Student: The target is UPF0235 protein Mflv_3569 from Mycolicibacterium gilvum.

Target sequence: MAELISVRVKPGSRKGPLVEAGEDGALTLYVQERAVDGKANEAVTKLLAEHLGVPRSRIELVSGATSRHKRFRIG

Starting minibinder sequence: SNGYSEEEYERMEDEAEDEADLFLMNNLDEIVDRIMERGEDAERLIEEKVEEFRRKYPNLPERVARKMEALMRRKYRIEIRAAIARRLAQ

Predicted structure:
Amino acid sequence: MAELISVRVKPGSRKGPLVEAGEDGALTLYVQERAVDGKANEAVTKLLAEHLGVPRSRIELVSGATSRHKRFRIG
Amino acid sequence: SNGYSEEEYERMEDEAEDEADLFLMNNLDEIVDRIMERGEDAERLIEEKVEEFRRKYPNLPERVARKMEALMRRKYRIEIRAAIARRLAQ
């Protein structure tokens, strides 16, 4: 079954690429790309795929293309 | 000084943008439902939510608030169109 994962994105961050898990398991993804277009979204998707250990092709951005708060489906 | 430094504004704007984006995403499904199910006007709904955000964060400096309003309007237009398209493709 497909799973939905919500993440918080910190674009334009020198910390990136980095995944940080909070106390509640919430994920914050740091990427160096600025939040201007699909380049930041592609970096976030790649980082999420690496963190989850799944091929990038299984990850779909469902909503939040322009938002730091994004929802992904993991197929 | 009576004002904020540019660095302080940048920090406030960054934090406010995170809150504005969260607010936007938390309201997106409601907006799309009201458009698709009730035929409500997208631009009116966007302005309604921008006003609601301002009431939720009444203490933001004017520069920060105006920037968040502009960003929210632009982002809502994009996110609403994408969400409607996604639902129609199902």

Tutor: Every structure and binding outcome here is computed rather than measured.

Student: In the binder's first helix, L22 rests against target H69. Which way does L22Q shift predicted affinity?

Tutor: Downward; affinity likely drops, and the starting design remains the current lead. The variant has no reliable bound arrangement, but a polar amide probably covers the histidine ring less well than leucine does.

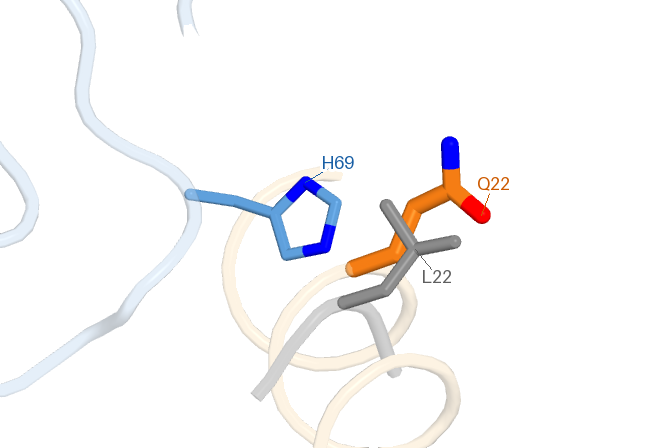
L22Q beside target H69, with the old side chain gray, the new one orange and the target blue. The close-ups each come from a single predicted structure, whose polar contacts are dashed; the discussion ignores those that don't recur across predictions.

Student: Binder M25, on the same helix, lies across target S63, G64, S67 and H69. Verdict on M25G?

Tutor: Detrimental, by prediction, and the binder's placement becomes uncertain. Glycine removes the side chain that covers this patch and may also loosen the helix.

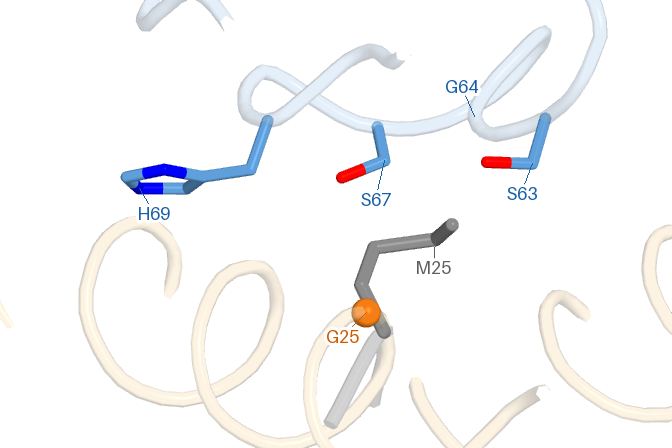
M25G with target S63, G64, S67 and H69.

Student: Binder D29 forms a salt bridge with target R71, while E79, in the third helix, hydrogen-bonds to the target backbone at G64, A65 and T66. Does D29E/E79T reduce affinity?

Tutor: Yes, it is predicted to reduce it greatly, and no dependable complex emerges. Threonine may be too short to reach that loop, and glutamate may misalign the salt bridge, but their effects cannot be separated.

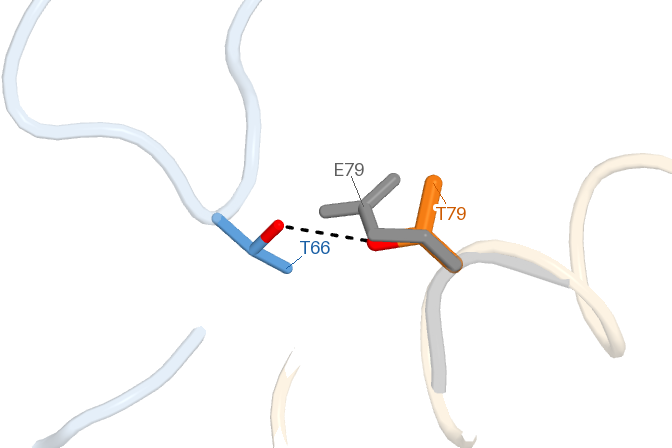
E79T near target T66, with the old binder overlaid on the new pose.

Student: Consider D14Q. In the binder's first helix, D14 holds target R68 through a salt bridge and a backbone hydrogen bond. Does the replacement raise, lower or preserve binding?

Tutor: It lowers predicted binding sharply. The new contacts are uncertain, but a neutral glutamine cannot form a salt bridge, which suggests that the negative charge matters.

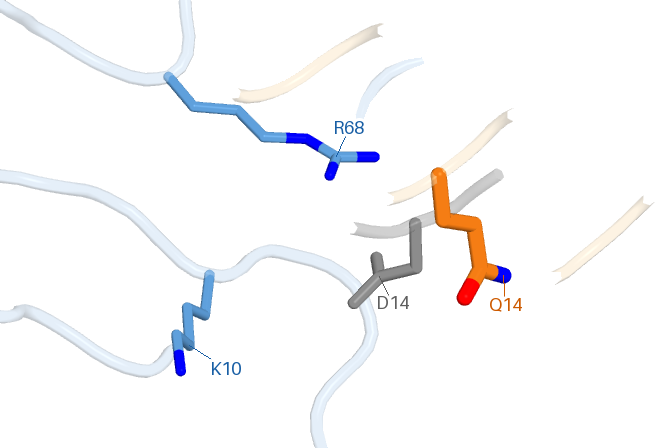
D14Q with target K10 and R68.

Student: One turn along, binder D18 pairs with target R8, and both touches and hydrogen-bonds to H69. Would D18E be a gain or a loss?

Tutor: A large predicted loss, with no trustworthy placement on the target. Glutamate keeps the charge, so its extra length is the likely problem.

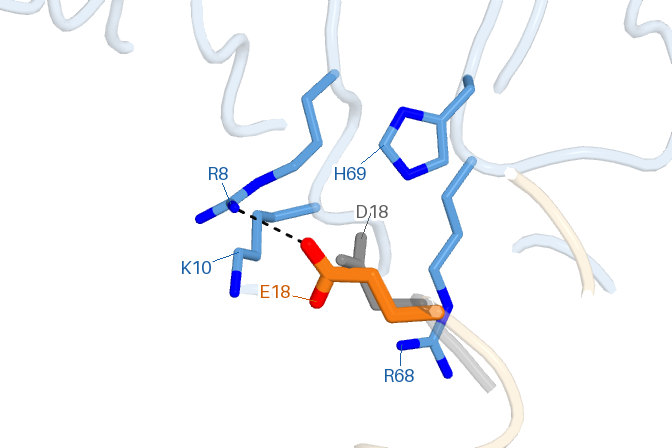
D18E with target R8, K10, R68 and H69.

Student: Binder L24, also in the first helix, makes no lasting contact with the target. Might the L24M variant bind more poorly?

Tutor: No; it is expected to bind far better, and it becomes the current lead. M24 makes no lasting contact either, so contacts do not explain the gain. It might alter how the binder's helices sit together.

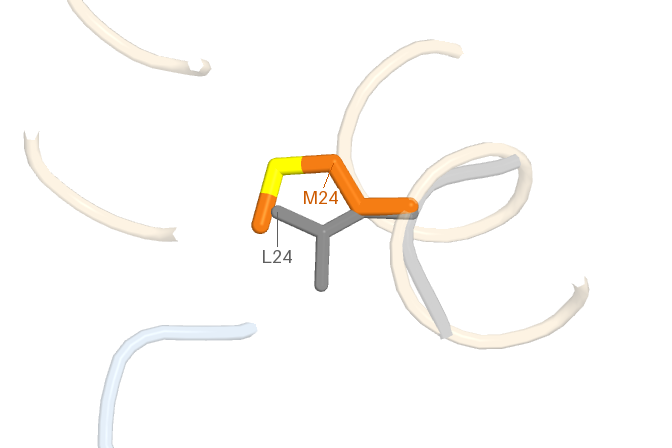
L24M, with no target residue close enough to draw.

Student: In the current lead, R86 of the third helix leans on target V62. In which direction does R86W move affinity?

Tutor: Upward; predicted affinity rises, and R86W joins L24M in the current lead. W86 keeps the V62 contact and hydrogen-bonds to target E60, while binder Q90 gains a hydrogen bond to target R73. Tryptophan plausibly suits this strand by offering a broad nonpolar face to the valine and a ring NH to the glutamate.

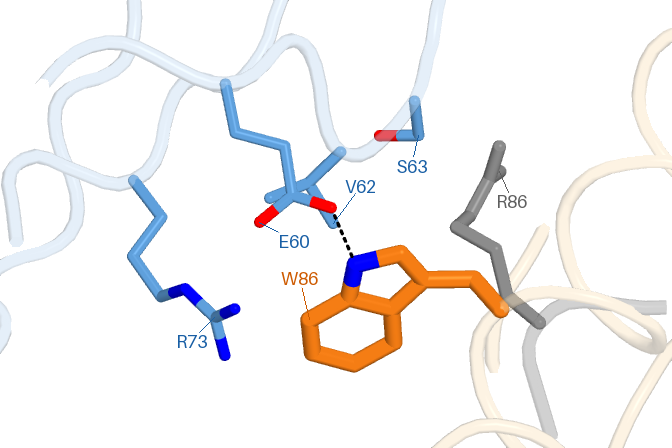
R86W with target E60, V62, S63 and R73.

Student: Y76, in the binder's third helix, does not consistently touch the target. What is the verdict on Y76F?

Tutor: Neutral in the predictions, so the current lead keeps Y76. F76 also stays off the target. Binder W86 now rests against target E60 instead of hydrogen-bonding to it, and binder Q90 loses its bond to target R73, suggesting that neither bond is essential.

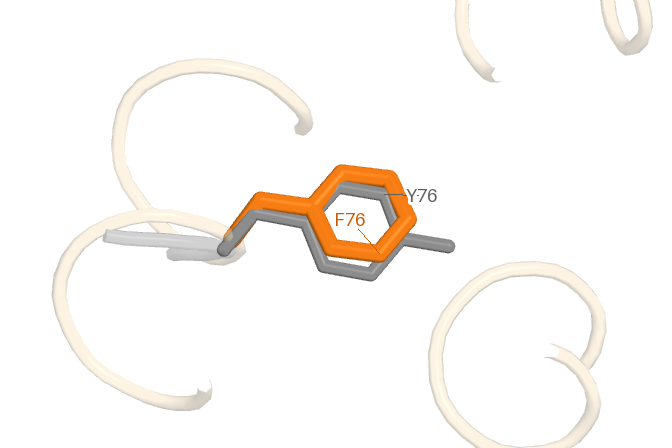
Y76F, with no target residue near enough to show.

Student: Binder E48 and E69, in the second and third helices, have no regular partners on the target. Does E48R/E69K reduce affinity?

Tutor: No, predicted affinity stays about as it is, and the pair is not kept. Neither new residue engages the target, which may be why the charge reversals are tolerated. Elsewhere, binder W86 gains packing with target E60, and binder M25 loses it with target H69.

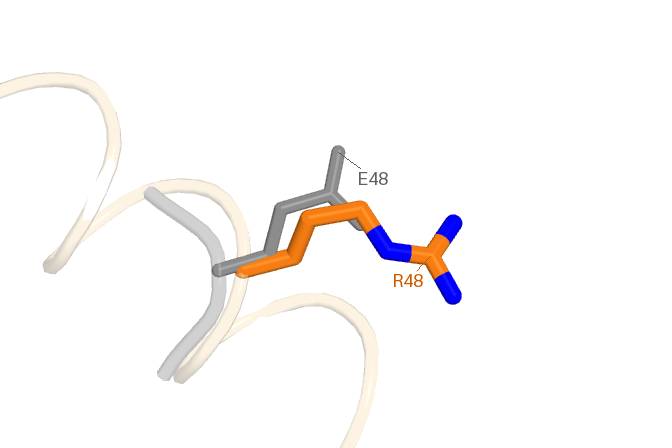
E48R, with no target residue within drawing range.

Student: Consider M25D, where the binder's methionine still covers target S63, G64, S67 and H69. Does it raise, lower or preserve binding?

Tutor: It lowers modelled binding greatly. D25 keeps the H69 contact and forms a salt bridge with target R71, but leaves the rest of the patch. Binder D18 gains salt bridges to target K10 and R68 while losing a hydrogen bond to H69. The added charge pairs apparently cannot make up for methionine's fit.

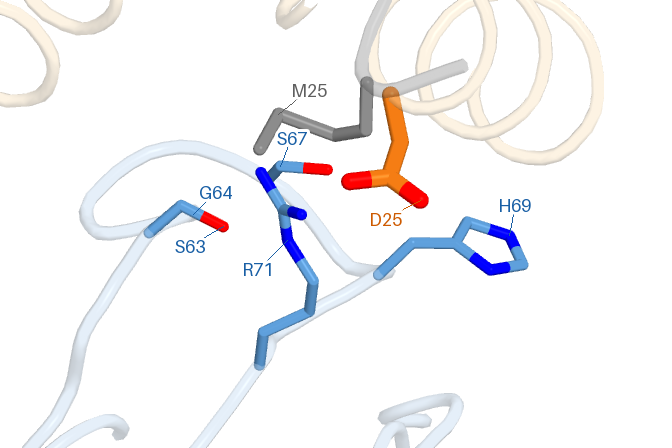
M25D with target S63, G64, S67, H69 and R71.

Student: Would M25Q, over that same patch, be a gain or a loss?

Tutor: A predicted loss. Q25 hydrogen-bonds to target S63 and touches H69, but no longer covers G64 or S67. Taken with glycine and aspartate, this points to a need for a long, nonpolar side chain.

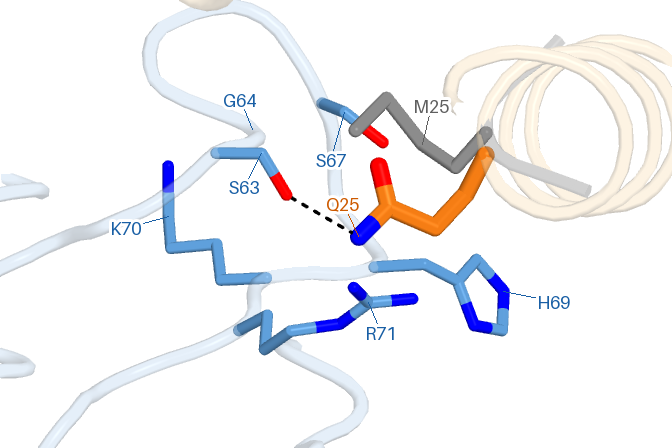
M25Q with target S63, G64, S67, H69, K70 and R71.

Student: In the current lead, D18 pairs with target R8, and its hold on H69 includes a backbone hydrogen bond. Might D18Q bind more poorly?

Tutor: Yes, much poorer binding is expected. Q18 only grazes target R68 and H69, and the R8 salt bridge is gone. Binder D14, E17 and M25 also lose contacts, despite gains elsewhere. The aspartate seems to help position this stretch of helix.

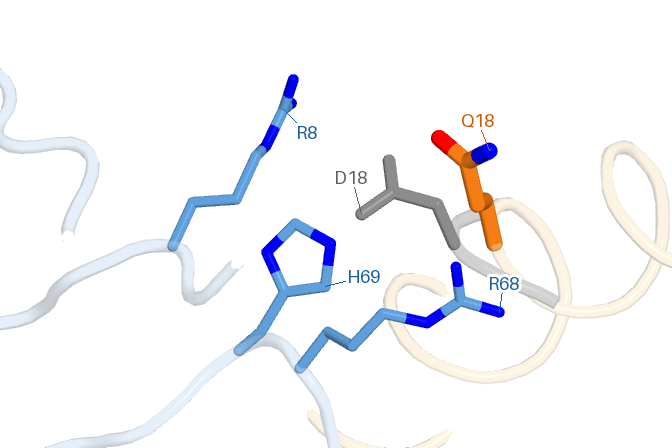
D18Q with target R8, R68 and H69.

Student: Neither M72 nor A83, in the binder's third helix, keeps steady contact with the target. Which way does M72G/A83M shift affinity?

Tutor: Upward, according to the predictions, and both replacements enter the current lead. G72 stays clear of the target, while M83 just brushes target V62, S63 and R71. Methionine may fill space at the interface edge, but such light contact explains little, and neither replacement can be credited alone.

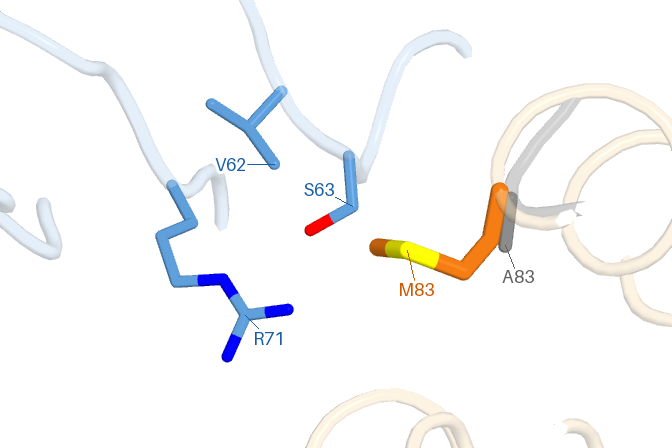
A83M with target V62, S63 and R71.

Student: Binder D18 engages target R8 and H69, and binder W86 engages target E60 and V62. Verdict on D18E/W86R?

Tutor: Strongly detrimental to predicted binding. E18 forms salt bridges with target R8 and R68 and keeps a hydrogen bond to H69, but loses the packing and backbone bond there. R86 touches V62 and pairs with E60, yet sits near the positive target R73, which loses its bond to binder Q90. Both a poorer fit and charge repulsion could contribute.

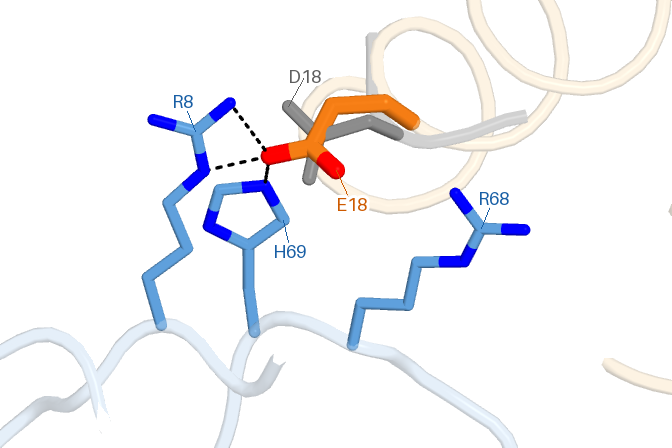
D18E with target R8, R68 and H69.

Student: In the first helix, binder E17 lies against target R68 and forms a salt bridge with it. Binder D21 touches target S67 and hydrogen-bonds to the R68 backbone. Does E17D/D21L reduce affinity?

Tutor: Yes, computed affinity falls steeply, and the bound arrangement is unresolved. Aspartate may not reach R68 as well, and leucine's side chain cannot hydrogen-bond. Either or both could be responsible.

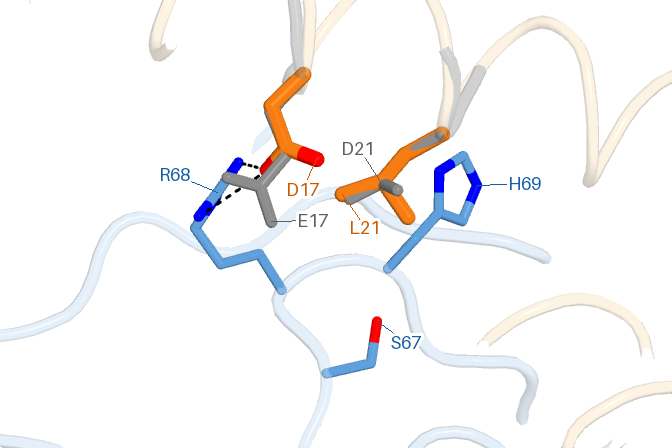
E17D/D21L with target S67, R68 and H69, the old binder overlaid on the new pose.

Student: Consider Y57H, at a binder loop position with no persistent target contact. Does it raise, lower or preserve binding?

Tutor: It roughly preserves predicted binding, and the current lead is unchanged. H57 is also away from the target, which probably accounts for the tolerance, although binder D18 loses its backbone hydrogen bond to target H69.

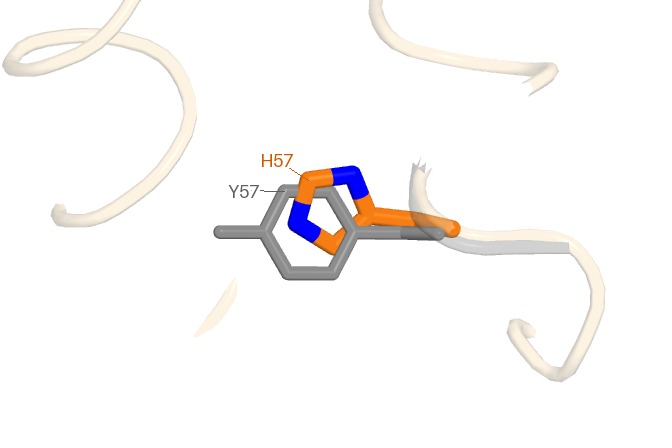
Y57H, with no target residue close enough to appear.

Student: With binder D18 still holding target R8 and H69, would D18E alone be a gain or a loss for the current lead?

Tutor: A loss, as modelled. E18 again pairs with target R8 and R68 and hydrogen-bonds to H69, without aspartate's packing or backbone bond. Binder E17 also stops packing against R68. The shorter acid appears to fit better. The drop is smaller than with D18E/W86R, suggesting that giving up tryptophan adds to that variant's loss.

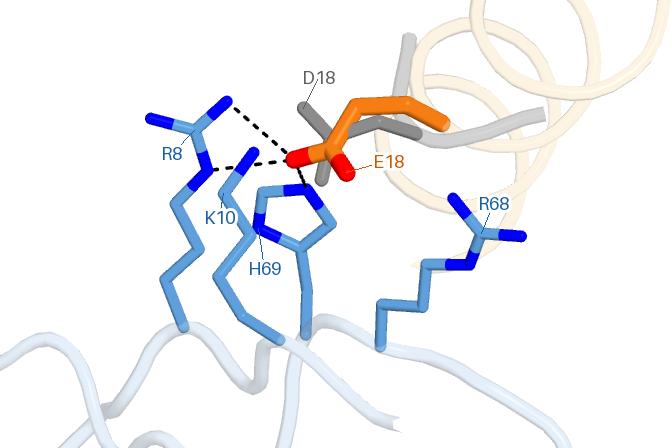
D18E with target R8, K10, R68 and H69.

Student: Which design comes out best overall?

Tutor: The one carrying L24M/M72G/A83M/R86W. It is predicted to bind far better than the starting design, and its interface is modelled with confidence.

Final sequence: SNGYSEEEYERMEDEAEDEADLFMMNNLDEIVDRIMERGEDAERLIEEKVEEFRRKYPNLPERVARKMEALGRRKYRIEIRAMIAWRLAQ

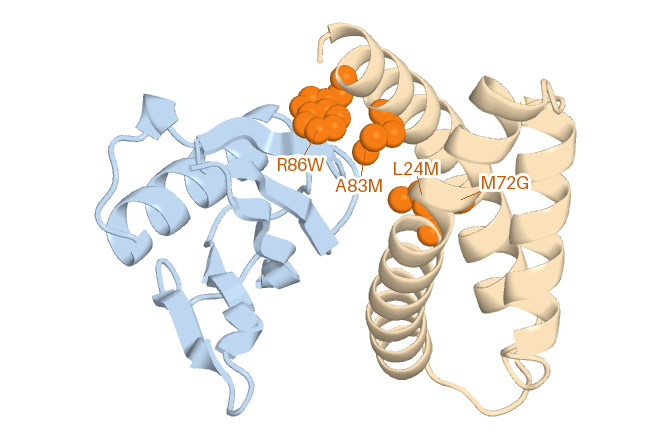
The final complex, with the target pale blue, the binder pale orange and side chains that differ from the start as orange spheres.

Student: What does this target want from a binder?

Tutor: The predictions favor an acidic first helix facing the target's arginines. Binder D14 and E17 pair with R68, D18 with R8 and D29 with R71, while D21 bonds to the R68 backbone. Position 18 prefers aspartate, apparently for both its charge and its close fit to target H69. Beside these acids, nonpolar side chains are favored: binder L22 against H69, and M25 across S63, G64, S67 and H69.

On the binder's third helix, E79 hydrogen-bonds to the target loop from G64 to T66, with K75 and I78 also resting on T66. Tryptophan is favored over arginine at binder position 86, against target V62. Binder M24 and the G72/M83 pair are favored too, though they make little or no direct contact.

The predictions argue against neutralizing binder D14 or D18, lengthening D18, making L22 polar, or making M25 small or polar, even when new salt bridges or hydrogen bonds appear. They also disfavor D29E/E79T and E17D/D21L, though that evidence applies only to each pair as a whole.